The binder covers a mostly helical surface of an ArsR family DNA-binding transcriptional regulator from Pseudomonadota. This surface brings together two stretches of the target chain, one near its start and one toward its end.

Target sequence: MEMKTAARALTAIGNESRLLVYRMLIEAGPAGLAAGKLAELAGMPPSSLSFHLKELVHADLLESRQEGRFVIYAAKYQTMTDLIGFLTDNCCGGNPCMPVAEQCCNTQSAPRA

Starting binder, a 63-residue minibinder: SPLSEEGIRVVGKVLKNPDVREEALDKFKKRLAEVIGDEEELKTLVEIAKGLFEIMEIMLKKS

This is the structural model for those sequences.
């Protein structure tokens, strides 16, 4: 993942309401949620939610699909996986994270020495 | 190749250690400082990155 792409993703979820929405969709899993149910669970006006969903889709953090008359939103787990990889990429002096993360993070195969 | 699902689980287990997590965030802050000159914006993005480690834990439960 490029620096610009990572910065855009972080900026998109750097809003309290968008972070809340994103967390709810991660918790829902790959099945996702309809926008109406998501607005209800978040306690958010539908118009406000629609704006946040658009921002998150534009940043590639969410995807949408049609199921009958409903639009279903789901978290793109691959984007978050790539973002975590980016966040940990320079953990050990610029080496790739995986499997280097263990080396960077004190090379622990067990929790404690 | 990019991070696998198993690779994410390994990273998640390691980053549950607060000292390791803080070191990862410090290195991330240093990388962002190369492209972001505004100190307050940099602090904000680091705080967001802290929240992402919590999201990673949730994601691993669902995978």
């Amino acid at each position: 993942m490029e620096m610009k792409t990572a910065a855009r993703a972080l900026t998109a979820i750097g809003n309290e309401s968008r972070l809340l929405v994103y967390r709810m969709l991660i918790e829902a899993g790959p099945a996702g949620l309809a926008a109406g149910k998501l607005a209800e669970l978040a306690g958010m006006p539908p118009s406000s939610l629609s704006f946040h969903l658009k921002e998150l889709v534009h940043a590639d953090l969410l995807e949408s699909r049609q199921e009958g008359r409903f639009v279903i939103y789901a978290a793109k787990y691959q984007t978050m996986t790539d973002l975590i990889g980016f966040l940990t990429d320079n953990c050990c002096g610029g080496n790739p994270c995986m499997p280097v993360a263990e080396q960077c993070c004190n090379t622990q195969s067990a929790p404690r020495a | 190749s990019p991070l696998s699902e198993e690779g994410i689980r390994v990273v998640g287990k390691v980053l549950k250690n607060p000292d390791v997590r803080e070191e990862a965030l410090d290195k991330f802050k240093k990388r962002l400082a190369e492209v972001i000159g505004d100190e307050e914006e940099l602090k904000t993005l680091v705080e967001i990155a802290k929240g992402l480690f919590e999201i990673m834990e949730i994601m691993l439960k669902k995978s």

All structures and changes in binding here come from computation, not experiment. Each step makes replacements in the template, the best design so far, and is judged against it. Residues belong to the binder unless marked as the target's.

Problem. The starting design has no reliable pose, so I48 and G51 in helix 3 have no assignable contacts. What does I48T+G51E do?

Solution. The pair is predicted to be advantageous and becomes the template. T48 rests against target L10, I13 and G14, and E51 against target L19. A compact threonine may fit beside the target's glycine, and glutamate favors a helix more than glycine does, but their contributions cannot be separated.

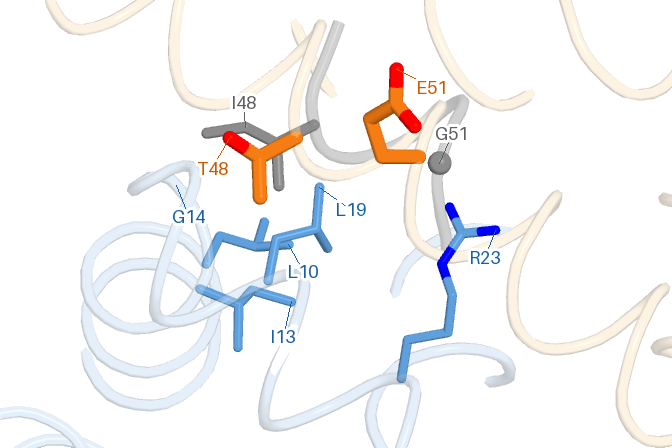
I48T+G51E with target L10, I13, G14, L19 and R23; in close-ups, old side chains are gray, new ones orange and target residues blue. Only one of the repeated predictions is pictured each time, with dashes for its possible hydrogen bonds; only those that persist from model to model count as bonds in the text.

Problem. F28 in helix 2 touches target L10, F86 and L87, and F53 in helix 3 touches target I84 and L87. How does F28P+F53L fare?

Solution. The predicted loss is large, and no reliable pose remains. Proline removes an aromatic ring from a hydrophobic patch and probably distorts helix 2, although F53L may also contribute.

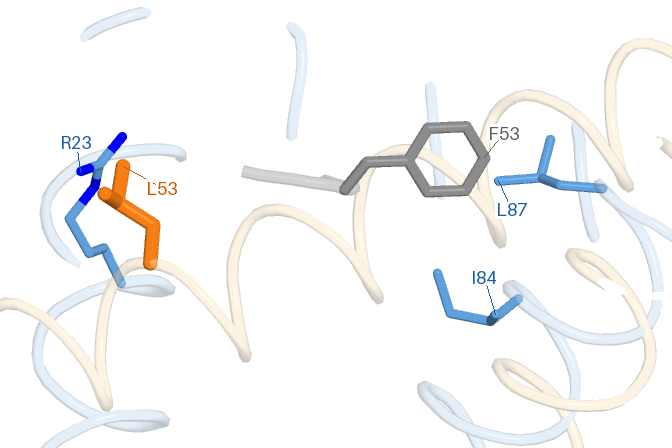
F53L laid onto the earlier design's pose, with target R23, I84 and L87.

Problem. E6 in helix 1 has no consistent target contact, while V35 in helix 2 touches target M3. What follows from E6R+V35E?

Solution. The variant outperforms the template in silico and replaces it. R6 still has no consistent partner, E35 keeps the contact with target M3, and I8 now meets target I84. These contacts do not clearly explain the gain.

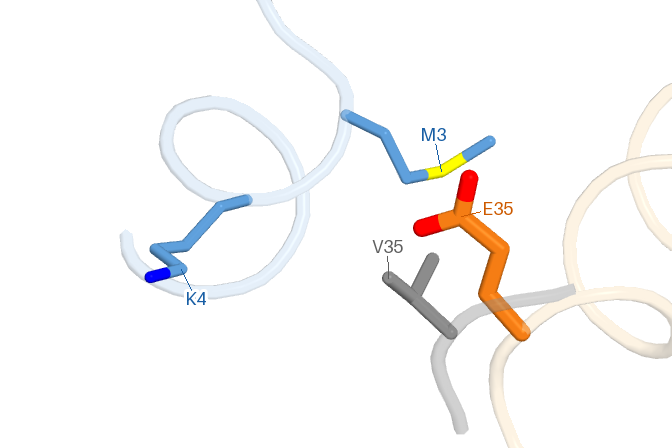
V35E with target M3 and K4.

Problem. E23 in helix 2 makes no lasting contact with the target. What is the effect of E23M?

Solution. It is predicted to bind worse and is dropped. M23 only grazes target C91. L52 moves from target I84 to target L10 and I13, F53 leaves target L87, and E54 loses its salt bridge to target R23. The cost seems to lie in this disturbance of helix 3.

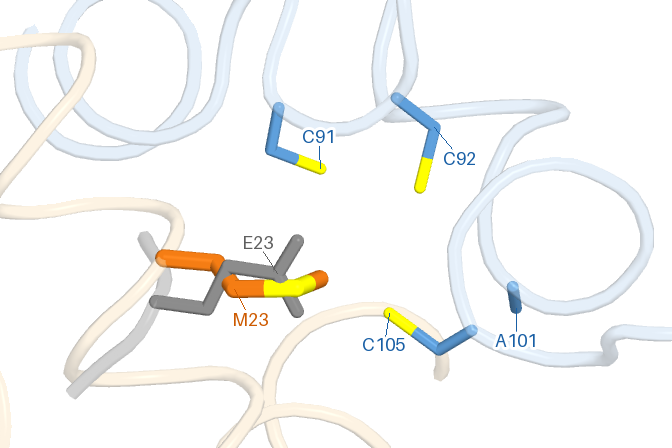
E23M with target C91, C92, A101 and C105.

Problem. In helix 3, L45 lies against target L10 and T11, and M59 against target I26, Y77 and M80. How does L45H+M59V compare?

Solution. It underperforms in silico, so the template stands. H45 keeps both partners, but V59 no longer reaches target M80. The pose shifts, bringing P2 to target P30 while pulling L3 off target I84 and G85. Either the shorter valine or the more polar histidine could suit this hydrophobic surface less well.

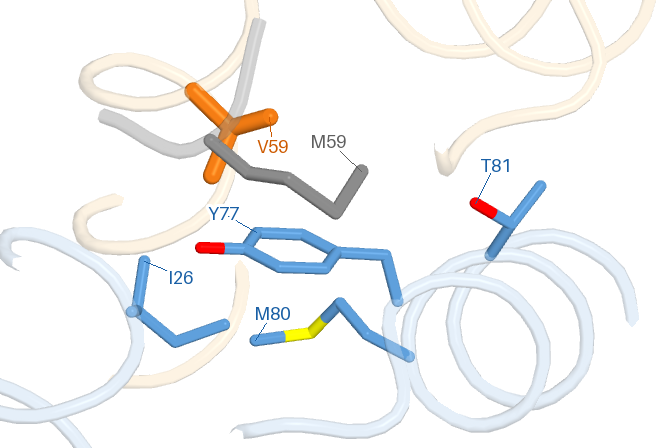
M59V with target I26, Y77, M80 and T81.

Problem. P2, in the opening loop, grazes target D82. E35 touches target M3, and E51 touches target L19 and forms a salt bridge with target R23. What does P2I+E35V+E51G do?

Solution. It is predicted to be severely damaging, leaving no dependable pose. Two of these replacements undo parts of earlier gains. Glycine at 51 forfeits both the salt bridge and helix stability, a plausible cause that this step does not isolate.

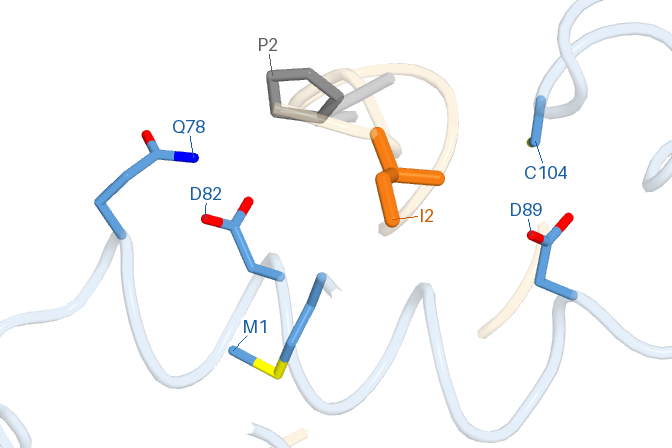
P2I with target M1, Q78, D82, D89 and C104.

Problem. T48 sits against target L10, I13 and G14. Further along helix 3, I58 touches target R23, I26 and E27. What comes of T48V+I58H?

Solution. The variant is predicted to bind far worse and cannot be placed reliably. Valine resembles threonine in shape but lacks its hydroxyl, while histidine puts a polar ring where an aliphatic side chain meets target I26. Either could matter.

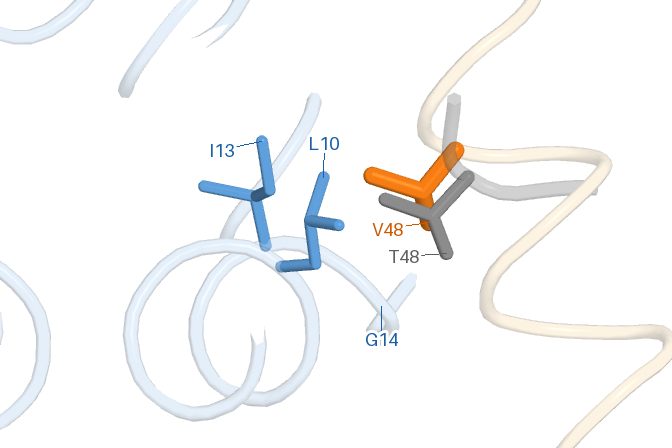
T48V with target L10, I13 and G14.

Problem. E23 has no regular partner. In helix 3, M56 touches target I84, and K62 lies against target E27 and hydrogen-bonds to its backbone. How does E23K+M56A+K62L perform?

Solution. The set is predicted to be tolerated, with no clear change, and is not kept. K23 finds no regular partner, A56 still meets target I84, and L62 contacts target I26 and E27 without the hydrogen bond. In a shifted pose, R6 pairs with target D82, while L3 leaves target I84 and G85. Gains and losses may cancel.

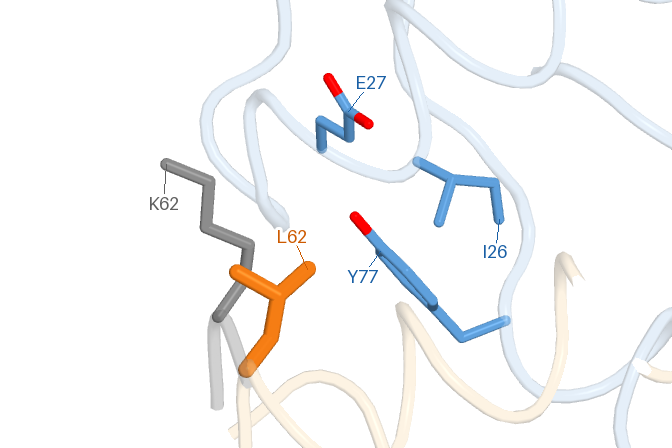
K62L with target I26, E27 and Y77.

Problem. V11 in helix 1 brushes target I84 and T88, E23 remains without a partner, and F53 touches target I84 and L87. What is the result of V11I+E23K+F53W?

Solution. There is a predicted gain, and all three replacements enter the template. I11 packs against target I84 and K23 reaches target C97, but W53 has no lasting target contact. The pose shifts, so that P2 meets target P30 and Y77, and L3 trades target I84 and G85 for target Y77. Isoleucine's extra carbon may improve hydrophobic packing, though no single replacement can be credited.

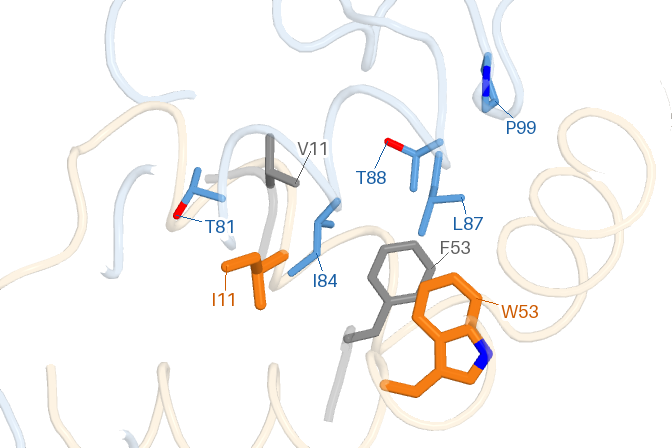
V11I+F53W with target T81, I84, L87, T88 and P99.

Problem. I58 now rests on target I26 and E27. What happens with I58R?

Solution. This replacement alone causes a large predicted loss, and the pose becomes unreliable. Arginine could in principle pair with target E27, but the site apparently needs compact hydrophobic packing against target I26. The result with histidine at 58 fits that reading.

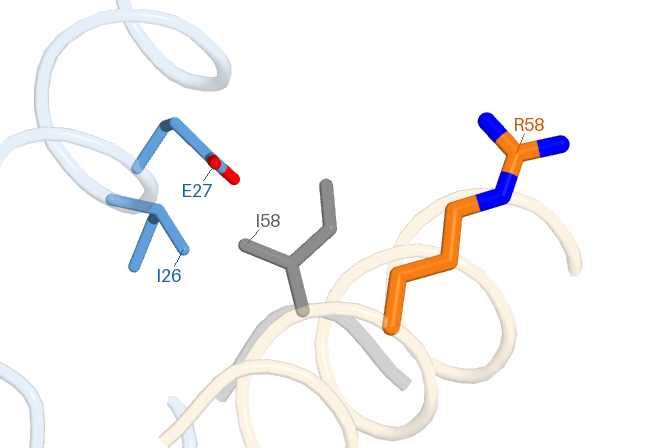
I58R laid onto the earlier design's pose, with target I26 and E27.

Problem. F28 contacts target M3, L10, F86 and L87. Its helix 2 neighbor L32 touches target M3, and M56 touches target I84. How does F28M+L32E+M56H fare?

Solution. It underperforms in silico and is set aside. The binder adopts a different pose, in which H56 touches target I84 but neither M28 nor E32 holds a target contact. Losing the ring and adding a charge probably loosens the hydrophobic cluster around target M3.

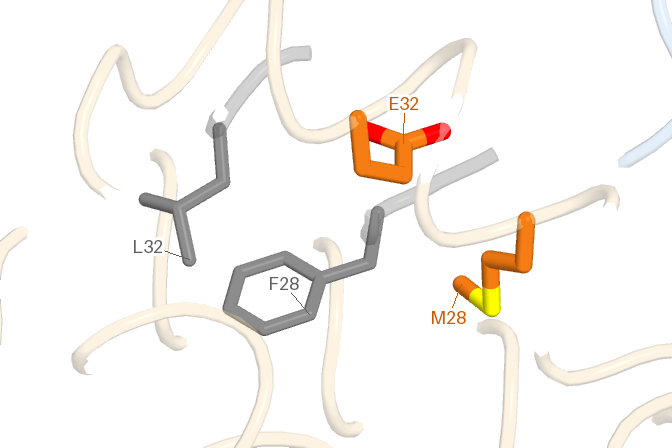
F28M+L32E, with the old binder laid onto the new pose and no target residue close enough to draw.

Problem. M56 still lies against target I84. What does M56A do by itself?

Solution. It is predicted to bind better and is carried forward. A56 only grazes target I84, but V10 and V14 now reach that residue and A24 reaches target L87, while K13 leaves target E102. Removing bulk seems to let helices 1 and 2 settle closer to the target.

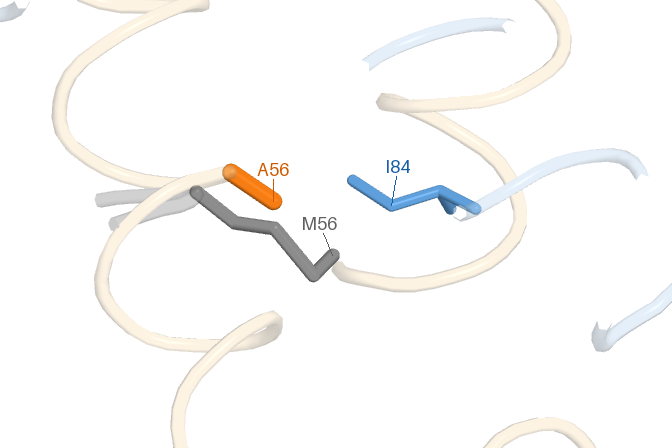
M56A with target I84.

Problem. A24 in helix 2 touches target L87 and T88. What is the effect of A24S?

Solution. Predicted binding is about the same, and the template keeps alanine. S24 stays against target T88 and hydrogen-bonds to the backbone of target L87. The new bond may simply offset the cost of partly burying a hydroxyl.

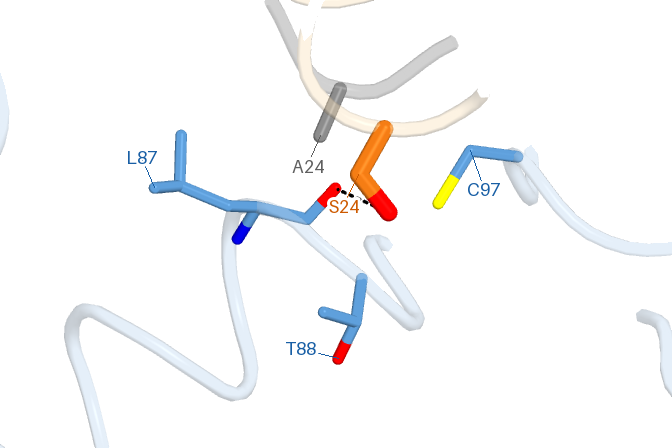
A24S with target L87, T88 and C97.

Problem. K62, near the end of helix 3, hydrogen-bonds to the backbone of target E27. How does K62V compare?

Solution. It outperforms the template in silico and is adopted. V62 packs against target E27 and Y77, although I55 loses touch with target I26. Nonpolar contact with the tyrosine may be worth more than a flexible lysine's hydrogen bond. Leucine at 62, tried earlier among other replacements, does not make that contact.

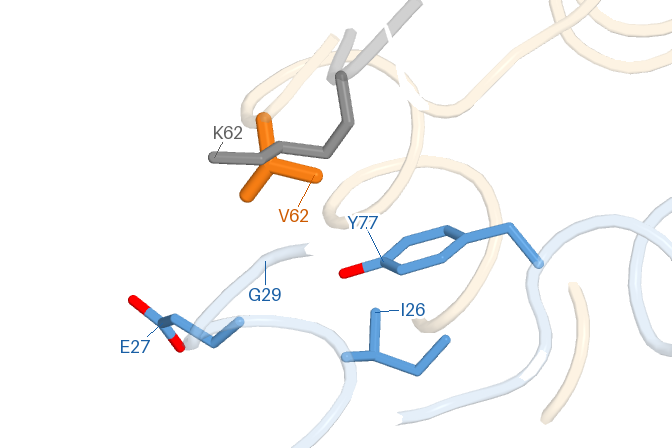
K62V with target I26, E27, G29 and Y77.

Problem. K13 in helix 1 grazes target C97, A24 touches target L87 and T88, and E34 in helix 2 has no consistent partner. What follows from K13R+A24K+E34D?

Solution. The set is predicted to be strongly damaging and is discarded. R13 hydrogen-bonds to target N90, K24 forms a salt bridge with target D89, and D34 has no partner. Position 24 loses target L87, however, and V10 loses target I84. Lysine may be too bulky where alanine and serine fit, and aspartate may weaken helix 2.

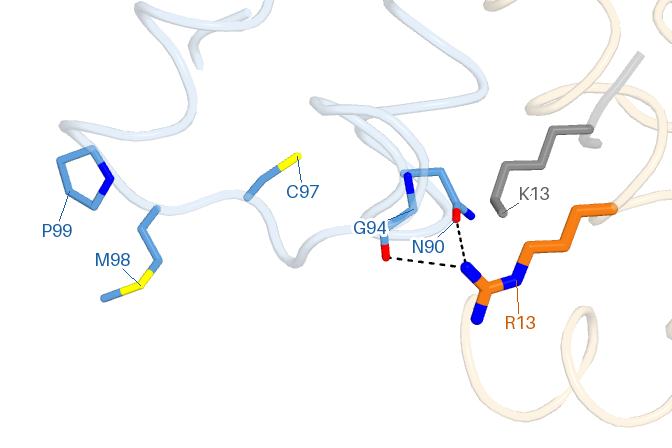
K13R with target N90, G94, C97, M98 and P99.

Problem. L3, in the opening loop, touches target Y77, and K27 in helix 2 touches target N90. What does L3K+K27M do?

Solution. A large predicted loss leaves the template in place. M27 keeps the contact with target N90, but K3 has no lasting partner. As the pose shifts, P2 leaves target P30 and Y77, and V10 leaves target I84. A charge at position 3 probably releases the loop, although K27M is not tested separately.

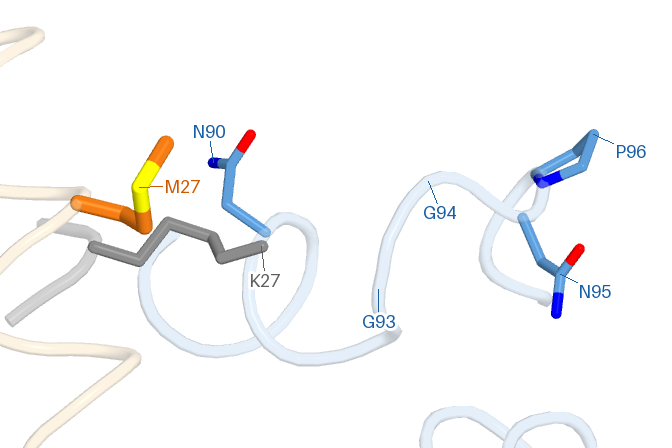
K27M with target N90, G93, G94, N95 and P96.

Problem. P2 rests on target P30 and Y77, and I11 on target I84. How does P2V+I11D perform?

Solution. The variant is predicted to bind much worse and is not kept. Neither new residue holds a target contact. The pose shifts, bringing I8 to target T81 and I84 but separating V10, A24 and F28 from target I84, L87 and M3, respectively. Aspartate is a poor partner for target I84, and valine may lack the shape that seats proline against target Y77.

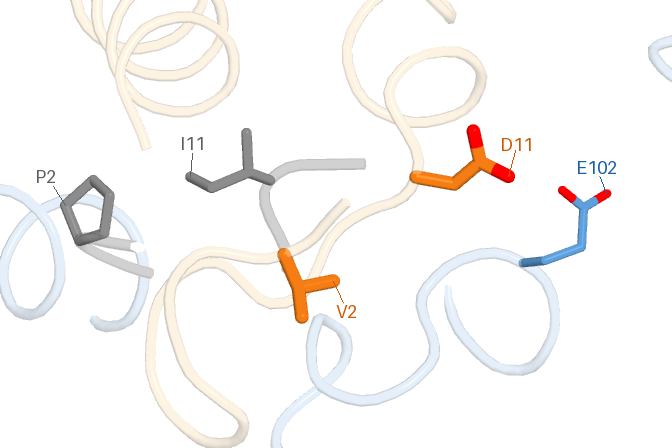
P2V+I11D, with the old binder laid onto the new pose and target E102 drawn.

The best design overall is the template reached with K62V, which also carries E6R, V11I, E23K, V35E, I48T, G51E, F53W and M56A. It is predicted to bind far better than the start, and its interface is modelled with confidence.

Final binder: SPLSERGIRVIGKVLKNPDVREKALDKFKKRLAEEIGDEEELKTLVETAKELWEIAEIMLKVS

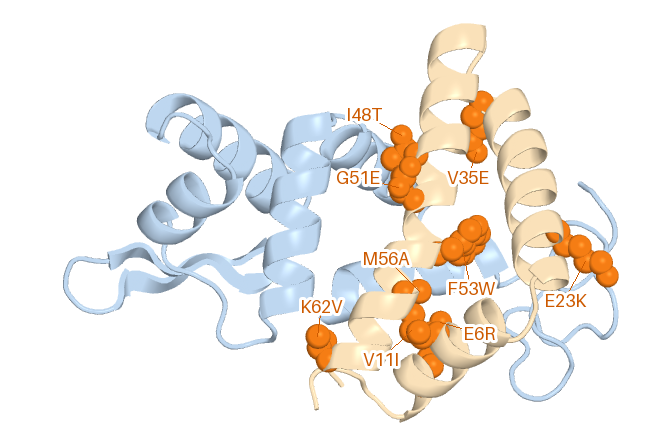
The final complex, with the target pale blue, the binder pale orange and side chains that differ from the start as orange spheres.

The predictions favor a broad hydrophobic interface. F28 and L52 sit at its center, both touching target L10 and L87, with L32 covering target M3 and V10 and I11 covering target I84. At one end, P2, L3, M59 and V62 gather around target Y77, while I58 covers target I26. Single replacements give the clearest support for a compact hydrophobic residue at 58, valine at 62 and a small residue at 56, and they show that alanine or serine can serve at 24.

Combined replacements suggest keeping an aromatic ring at 28, threonine at 48, glutamate at 51 and nonpolar side chains at 2, 3, 11, 32, 45 and 59. Charges suit the rim, where R6, R9 and E54 form modelled salt bridges with target D82, E102 and R23, respectively. The predictions argue against arginine at 58 and methionine at 23 and, less directly, against proline within helix 2, bulk at 24 and charges on the hydrophobic contacts. A new salt bridge or hydrogen bond appears to offer little when it comes at the expense of that packing.